# Side-chain edits in a minibinder against a Penaeus C-type lectin domain protein

The target is putative C-type lectin domain family 4 member G from Penaeus.

Target sequence: MRLTERPVLLDGLLSPPACSSPFAAIPMLEDLGCLYRSPTARNWNASREDCYRYGADLFVASTPEQFHVLKNHYYTANLRNVKWVGVIARNWLDGRLAVDVWNSGEPNGANDGTMCGVMVPSYLMDDRPCSNSYEYVCQANQTTT

Starting binder sequence: SLEERIERYLKQMSLEELKEYFDKMITYLVERFKEDPEEFFKNPSYYRFDFEMLKALKKEIAKKLEEQR

Predicted complex (target, then binder):
């Protein structure tokens, strides 16, 4: 009686549901998953905790291209306020060093763990004190669980 | 592929929406060039999505103009 296989029915019969509110997938950029841009500013840690409430975390780009396409999307959508992403101490939250995403001359902050990454839609990434308050981007695959 | 996803997205847009998006993309690239011209030459891969989008926009706009009398 090893028929604990309910996932097969979902895979074979119906497309998974879209993202759960307030998250949405961006057309053309579905590989970024479900994204939520918070309209409220919080410091980096509080922003991360808010993403956790939705079962998500701050945005992590799997490749530099993902960062560039997302920032361009926000620029063209007139959502140009700076936004926290999942970078702290120059590393993405998955442990990879953030490369090929920085504004010219960045990161230029102290390399002591107090600096976090902000997406600047008009430019690229900047590092700023994690204690500053900015809007932020949460990333999830909420349709999967 | 990225190109196929872009094409599906743009086919759903009206001519006016396509023109507006094209203008926004050009404005963005002009501002990036003004702020840091050297980056365009040192790191062209940063702008691959932008150029693919511009190519697709030009193509779809031309197509919709041909459909219009």
């Amino acid at each position: 009686m090893r028929l604990t296989e309910r996932p097969v029915l979902l895979d074979g019969l119906l497309s998974p549901p879209a993202c759960s509110s307030p998250f949405a997938a961006i057309p053309m950029l579905e590989d970024l998953g479900c994204l939520y841009r918070s309209p409220t500013a919080r410091n980096w840690n509080a922003s991360r905790e808010d993403c956790y409430r939705y079962g998500a975390d701050l945005f992590v780009a799997s490749t530099p291209e993902q960062f560039h396409v997302l920032k361009n999307h926000y620029y063209t959508a007139n959502l140009r306020n700076v936004k926290w992403v999942g970078v702290i101490a120059r590393n993405w939250l998955d442990g990879r060093l953030a490369v090929d995403v920085w504004n010219s001359g960045e990161p230029n902050g102290a390399n002591d763990g107090t600096m976090c990454g902000v997406m600047v839609p008009s430019y690229l990434m900047d590092d700023r004190p994690c204690s500053n308050s900015y809007e932020y981007v949460c990333q999830a695959n909420q349709t999967t669980t | 592929s990225l190109e196929e996803r872009i094409e599906r997205y743009l086919k759903q847009m009206s001519l006016e929406e396509l023109k507006e998006y094209f203008d926004k993309m050009i404005t963005y690239l002009v501002e990036r060039f003004k702020e840091d011209p050297e980056e365009f030459f040192k790191n062209p891969s940063y702008y691959r999505f932008d150029f693919e989008m511009l190519k697709a926009l030009k193509k779809e706009i031309a197509k919709k103009l041909e459909e219009q009398r």

All structures and outcomes described here are computed, and none rests on a binding measurement.

## Binder helices 2 and 4

Carrying Thr27 to Asp in helix 2 and Phe49 to Val in helix 4, the first candidate forms a complex that appears less stable than that of the starting binder, the initial baseline. The edits add a negative charge and shrink an aromatic side chain. Neither binder can be placed reliably on the target, so contacts cannot explain the difference. The baseline stands.

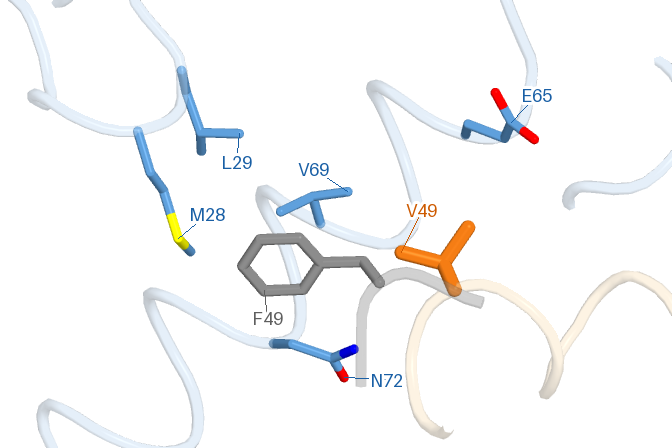
Phe49 to Val near the target's Leu29, Val69 and Asn72, with the old side chain in gray, the new one in orange and target residues in blue. Throughout, dashed lines are the polar contacts of just the one model drawn; the text follows the consensus of the predictions, so the two can differ.

Met25 to Gln and Glu35 to Gly, both in helix 2, probably improve binding greatly. The binder now has a well-defined position, in which Gln25 hydrogen bonds to Asn72 on a target helix, while Gly35 makes no lasting contact. An amide can pair with asparagine as methionine cannot, which suggests a role for Gln25, although removing the glutamate may also help. This candidate becomes the baseline.

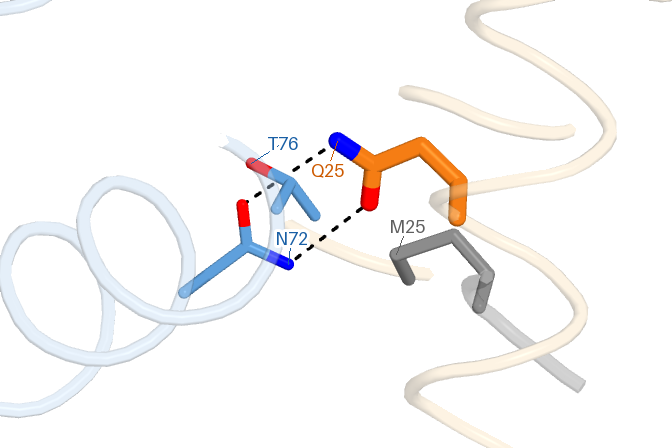
Met25 to Gln beside the target's Asn72 and Thr76.

With Arg8 to Gln in helix 1 and Asp50 to Glu in helix 4, the binder is predicted to underperform the baseline by a wide margin. Arg8 has no steady partner in the baseline, whereas Asp50 hydrogen bonds to the target's Asn72. The candidate has no dependable placement. Glutamate keeps the charge but may be too long for this site, though an indirect effect of losing Arg8 is also possible. Neither edit is kept.

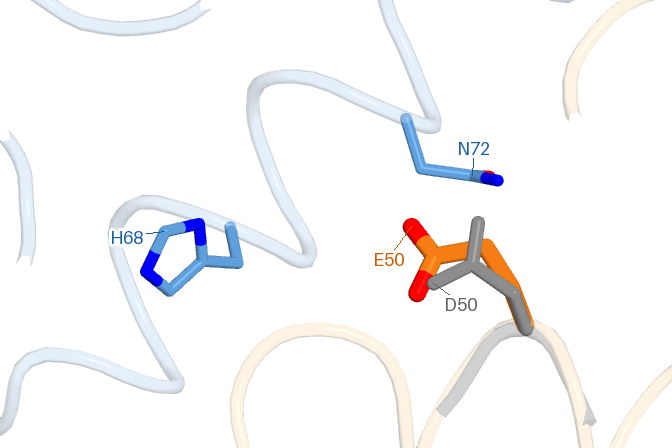
Asp50 to Glu, overlaid on the baseline pose, near the target's His68 and Asn72.

Carrying Gln25 to Asn and Tyr46 to Gly, the complex appears far less stable than the baseline. Tyr46, in helix 4, normally lies against the target's His68, Asp100 and Leu124 and hydrogen bonds to the backbone of that aspartate. Glycine removes the whole side chain and tends to weaken helices, while Asn25 may fall short of the target's Asn72. Either could explain why a reliable pose is lost, and both are discarded.

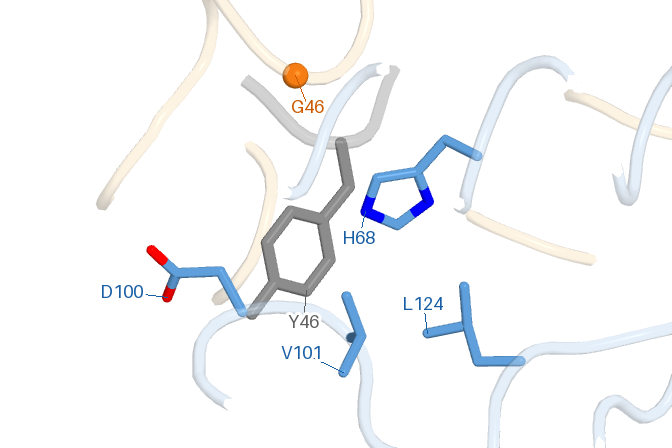
Tyr46 to Gly among the target's His68, Asp100, Val101 and Leu124.

## Helix 2 and the target's Tyr75

Glu31 to Asp and Arg32 to Met probably improve binding. Glu31 only rests on the target's Tyr75, whereas Asp31 also hydrogen bonds to it. Arg32 bonds to the backbone of the target's Ser122 and packs on Tyr123, but sits close to the like charge of Lys71. Neutral Met32 instead lies against the target's Tyr75 and Ser122. Relief of that repulsion is a plausible benefit, though it cannot be separated from the edit at position 31. Both edits enter the baseline.

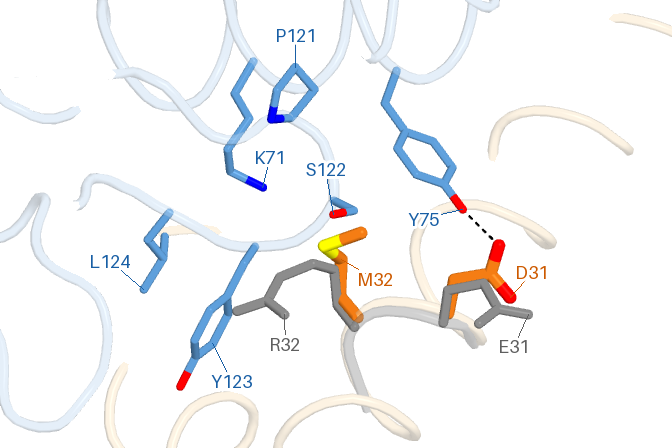
Arg32 to Met and Glu31 to Asp near the target's Lys71, Tyr75, Ser122 and Tyr123.

The binder bearing Thr27 to Asp and Gly35 to Lys is predicted to outperform the baseline. Neither original residue has a steady target contact. Asp27 now grazes the target's Tyr75, and Lys35 lays its long side chain against Tyr123 on a target strand. Added packing and the replacement of a helical glycine may both contribute, despite a lost contact between binder Tyr21 and the target's Met28. This candidate is the new baseline.

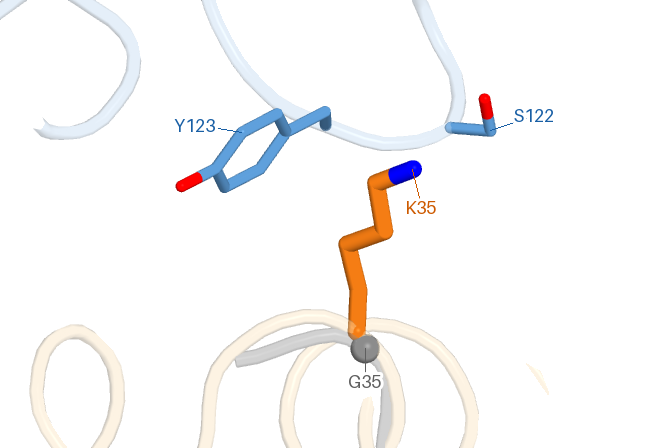
Gly35 to Lys beside the target's Ser122 and Tyr123.

Carrying Tyr28 to Ala and Asp31 to Ala, the complex appears much less stable than the baseline. Binder Tyr28 ordinarily hydrogen bonds to the target's Lys71 and packs against Asn72 and Tyr75. Both alanines still touch that tyrosine, but the hydrogen bonds of both positions vanish. The binder shifts, pulling Arg5 off the target's Met28 and Lys24 off Thr76, and new helix 4 contacts apparently fail to compensate. The edits are dropped.

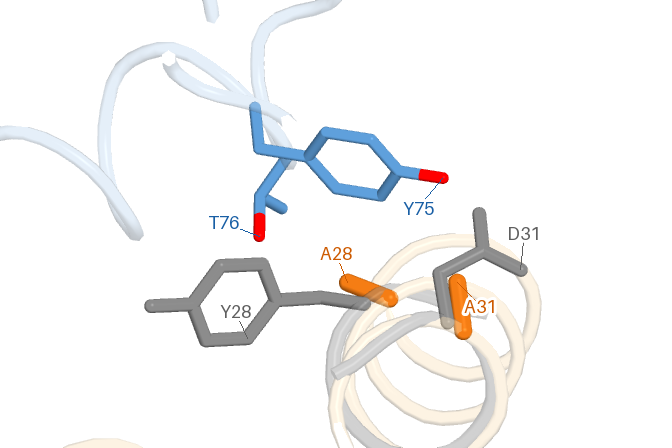
Tyr28 to Ala and Asp31 to Ala near the target's Tyr75 and Thr76, with the baseline binder overlaid on the new pose.

## The target's Met28 and Leu29 loop and the Lys71 region

Arg5 to His and Phe49 to Ile probably impair binding severely. In the baseline, Arg5 of helix 1 packs on the target's Met28, hydrogen bonds to its backbone and forms a salt bridge with Glu30. Phe49 covers the target's Leu29, Val69 and Asn72. Histidine is shorter and largely uncharged, and isoleucine lacks the broad ring, so two anchors may weaken at once. No trustworthy pose remains, and the baseline is unchanged.

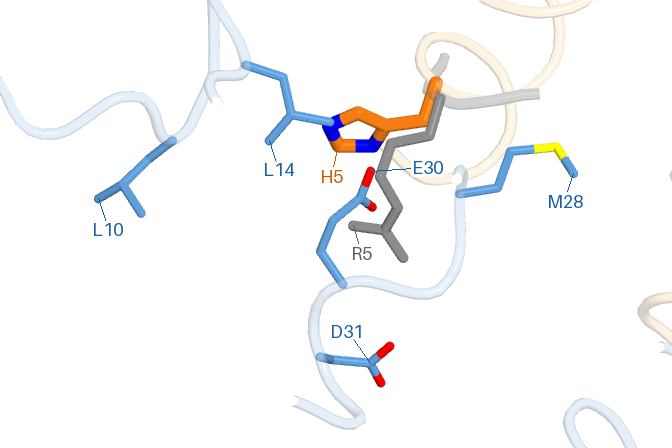
Arg5 to His, overlaid on the baseline pose, near the target's Met28, Glu30 and Asp31.

With Asp27 to Glu and Phe49 to Tyr, the binder is expected to underperform the baseline. Glu27 packs on the target's Tyr75 and gains a salt bridge with Arg80, while Tyr49 keeps the partners of phenylalanine. The contacts therefore do not explain the decline. One possibility is that a hydroxyl is costly to bury beside the target's nonpolar Leu29 and Val69. Neither edit is retained.

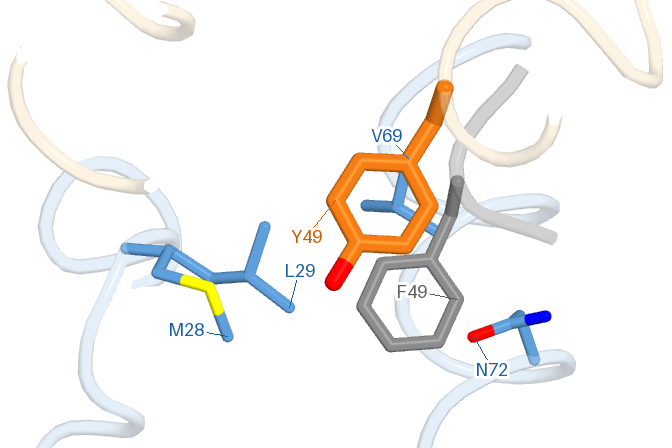
Phe49 to Tyr against the target's Leu29, Val69 and Asn72.

Carrying Ile6 to Leu and Met32 to Arg, the complex appears far less stable than the baseline. Leu6 packs on the target's Met28 just as isoleucine does. Arg32 leaves the target's Tyr75 and Ser122 for Leu124 and again brings positive charge near Lys71. Binder Asp36 and Glu39 also lose hold of the target's Tyr123 and Leu124, respectively. Repulsion is the likelier cause, consistent with the earlier gain when this arginine was replaced. The baseline stays.

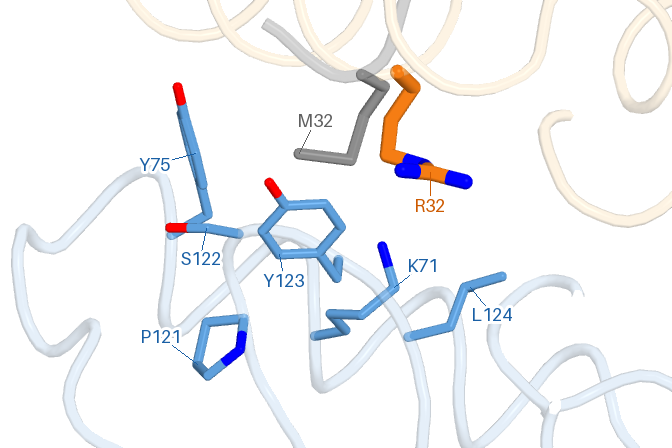
Met32 to Arg near the target's Lys71, Tyr75, Ser122 and Leu124.

Gln25 to Phe and Met53 to Tyr probably weaken binding a great deal. Phenylalanine cannot supply the hydrogen bond from Gln25 to the target's Asn72, and tyrosine puts a rigid ring where flexible Met53, in helix 4, meets the target's Met28. Lost bonding or crowding could each be responsible, but the pose is too uncertain to decide. The candidate is set aside.

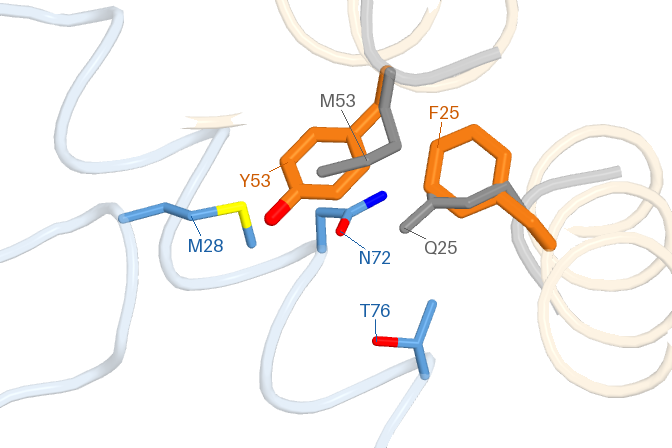
Met53 to Tyr and Gln25 to Phe, overlaid on the baseline pose, near the target's Met28, Asn72 and Thr76.

The binder bearing Arg5 to Lys and Phe49 to Val is predicted to bind less well than the baseline. Lys5 gives up the target's Met28 and Glu30 for a salt bridge with the target's Asp31. Val49 touches the target's Glu65 and Val69 but no longer reaches Leu29 or Asn72, and binder Asp36 loses the target's Tyr123. Since valine also appears in the first candidate, incomplete filling of this site is a reasonable suspicion. Both edits are rejected.

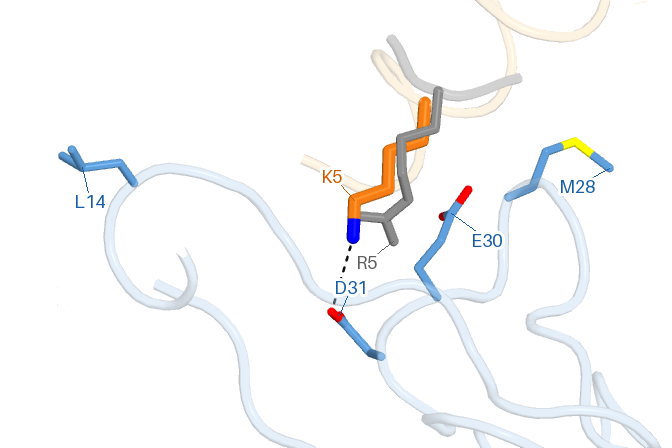
Arg5 to Lys near the target's Met28, Glu30 and Asp31.

## The target's Asp100 and Ser122 loops

Carrying Leu2 to His and Asp31 to Asn, the complex appears about as stable as the baseline. Leu2 only brushes the target's Met28, so His2 forfeits little by making no steady contact. Asn31 still packs on the target's Tyr75 but moves its hydrogen bond to the backbone of Ser122, while binder Met32 slides toward the target's Tyr123 and Leu124. Position 31 seems to need neither its charge nor one particular bonding partner. The baseline is kept.

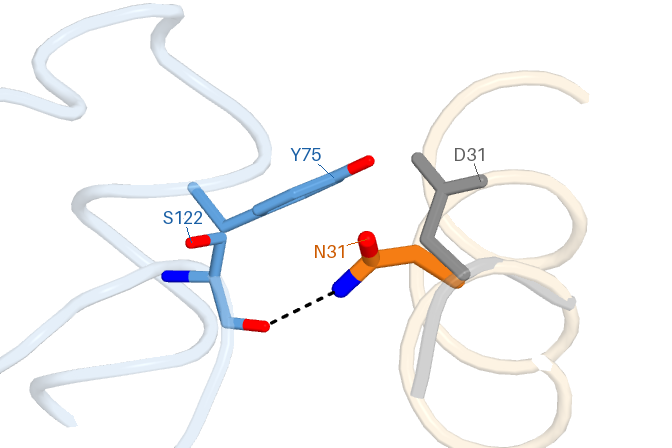
Asp31 to Asn beside the target's Tyr75 and Ser122.

Arg5 to Lys and Tyr46 to Lys probably impair binding. Lys5 packs on the target's Met28 and pairs with the target's Asp31. Lys46 keeps the target's His68 and Asp100, but loses Leu124 and moves its backbone hydrogen bond from Asp100 to Trp102. Binder Met32 and Glu39 lose packing as well. A slender lysine may cover this patch less well than a ring, although the edits are not separated. Neither is adopted.

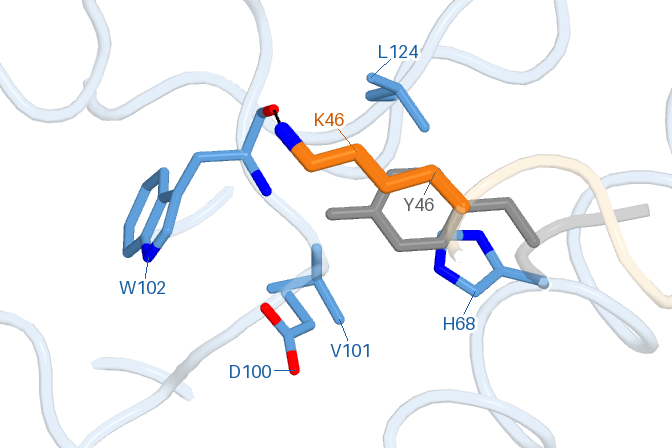
Tyr46 to Lys among the target's His68, Asp100, Trp102 and Leu124.

With Asp31 to Glu and Met32 to Pro, the binder is predicted to fall short of the baseline. Glu31 preserves the hydrogen bond and packing with the target's Tyr75 and adds Ser122. Pro32 trades those two target residues for Tyr123. With contacts gained as well as lost, a plausible cause lies within the binder: proline lacks a backbone amide hydrogen and may distort helix 2. The baseline remains.

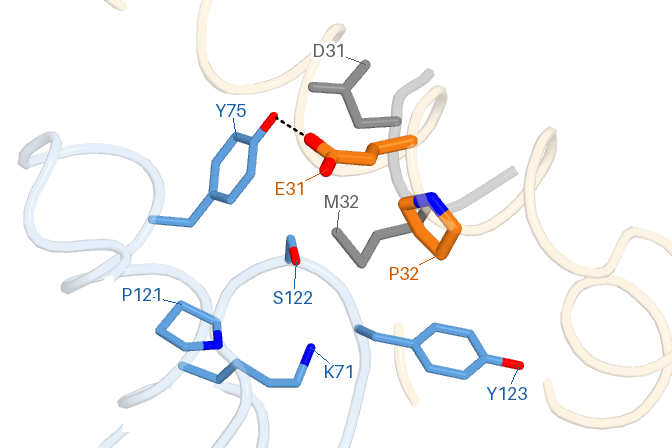
Met32 to Pro and Asp31 to Glu near the target's Tyr75, Ser122 and Tyr123.

Carrying Arg5 to Lys and Met32 to Ile, the complex appears roughly as stable as the baseline. Lys5 makes only glancing contact with the target's Met28, and Ile32 packs on Tyr123 rather than Tyr75 and Ser122. Binder Asp27 and Lys35 gain hydrogen bonds, while Tyr46 loses its own. Unless the effects cancel, both edits are tolerable, which suggests that Lys5 is not the main liability in its earlier pairings. Neither is carried forward.

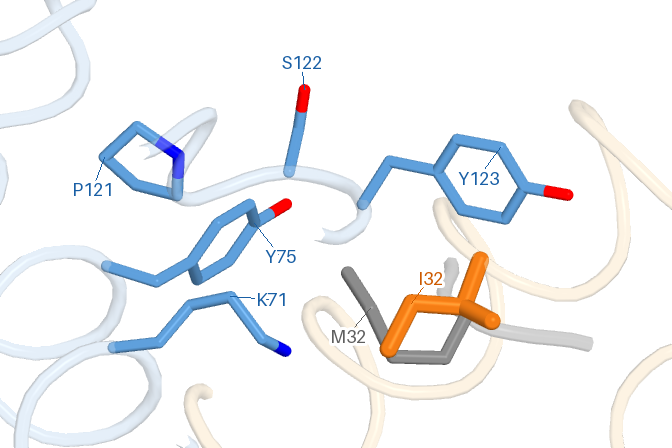
Met32 to Ile near the target's Lys71, Tyr75 and Tyr123.

## The target's Asn72 and the helix 1 contacts

Leu2 to Phe and Gln25 to Thr probably impair binding substantially. Phe2, like leucine, scarcely reaches the target's Met28. Thr25 has no steady contact, so its bond to the target's Asn72 is gone, and binder Phe49 also loses that asparagine. Together with the Met, Asn and Phe variants, this suggests that position 25 needs both the reach and the amide of glutamine. The baseline holds.

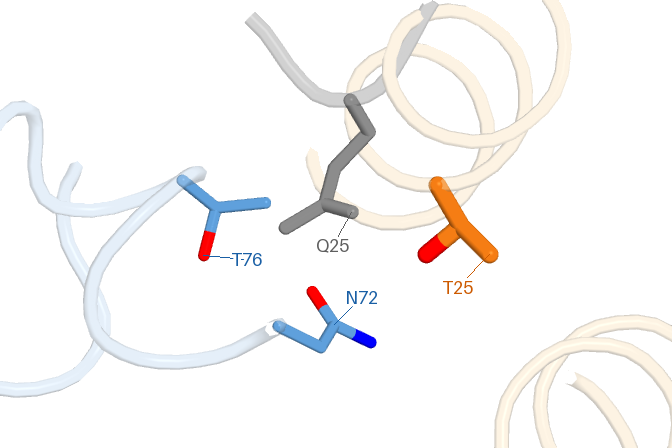
Gln25 to Thr beside the target's Asn72 and Thr76.

The binder bearing Arg8 to Gln and Asp50 to Tyr is predicted to perform far below the baseline. Position 8 stays clear of the target, and Tyr50 replaces the hydrogen bond to the target's Asn72 with a marginal contact. Binder Asp36 and Tyr46 lose hydrogen bonds too, as though the bulky ring unsettles the interface. However, the Glu50 candidate also carries Gln8, so that edit remains a possible cause of both declines. The pair is discarded.

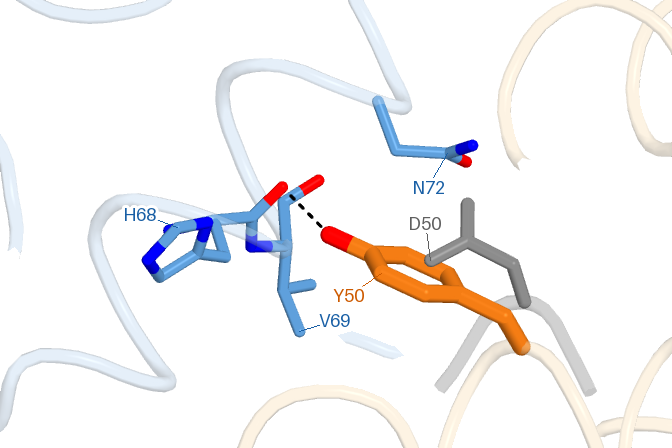
Asp50 to Tyr near the target's His68, Val69 and Asn72.

Carrying Tyr9 to Lys and Asp50 to Asn, the complex appears about as stable as the baseline. Lys9, in helix 1, packs on the target's Pro27 and Met28 as tyrosine does, presumably through its hydrocarbon stem. Asn50 only skims the target's Asn72, without the hydrogen bond. Small size may thus matter more at position 50 than the bond or the charge. The baseline is unchanged.

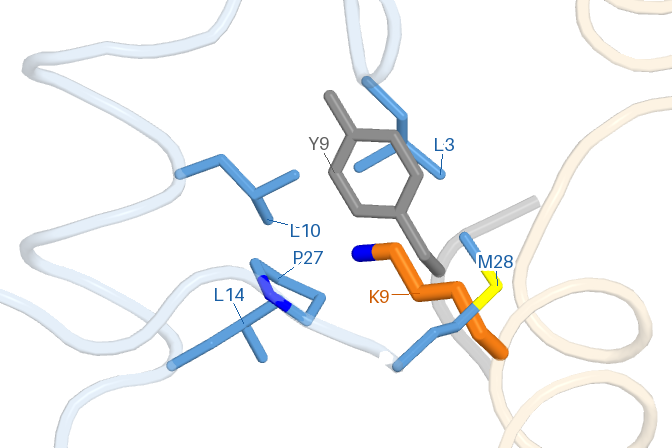
Tyr9 to Lys beside the target's Pro27 and Met28.

## The interface as a whole

The best design overall is the sixth candidate, which differs from the start by Met25 to Gln, Thr27 to Asp, Glu31 to Asp, Arg32 to Met and Glu35 to Lys. It has a confidently modelled interface and is predicted to bind far better than the starting binder.

Its sequence: SLEERIERYLKQMSLEELKEYFDKQIDYLVDMFKKDPEEFFKNPSYYRFDFEMLKALKKEIAKKLEEQR

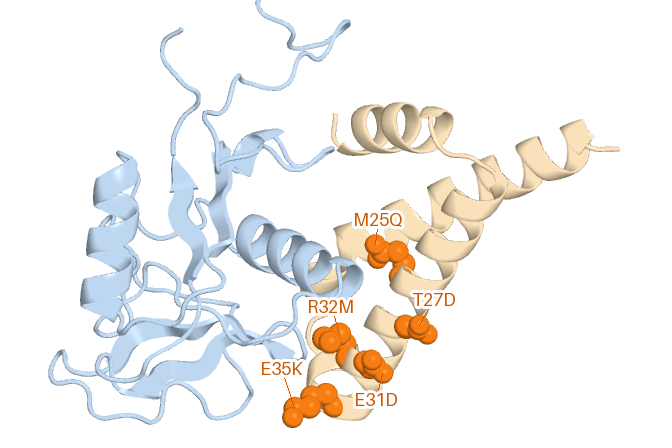
The whole final complex, with the target in pale blue, the binder in pale orange and side chains that differ from the start as orange spheres.

Because every candidate combines two edits, preferences at single positions are inferences. The predictions favor a binder that surrounds the target's Asn72 with glutamine at position 25, tyrosine at 28, phenylalanine at 49 and a small polar residue, Asp or Asn, at 50. Tyrosine is preferred at binder position 46, spanning the target's His68, Asp100 and Leu124. Toward the target's Tyr75 and Tyr123, they favor a hydrogen-bonding side chain at 31, a nonpolar Met or Ile at 32 and lysine at 35.

Binder Arg5, Ile6, Tyr9 and Met53 enclose the target's Met28, with lysine apparently tolerated at 5 and 9. At the margins, binder Asp36 bonds to the target's Ser104 and Tyr123, and Arg48 pairs with the target's Glu65, though neither is tested by an edit. The predictions argue against positive charge or proline at binder position 32, against replacing Gln25 or Phe49, against stripping the rings from 28 and 46, and, more tentatively, against larger side chains at 50 and 53.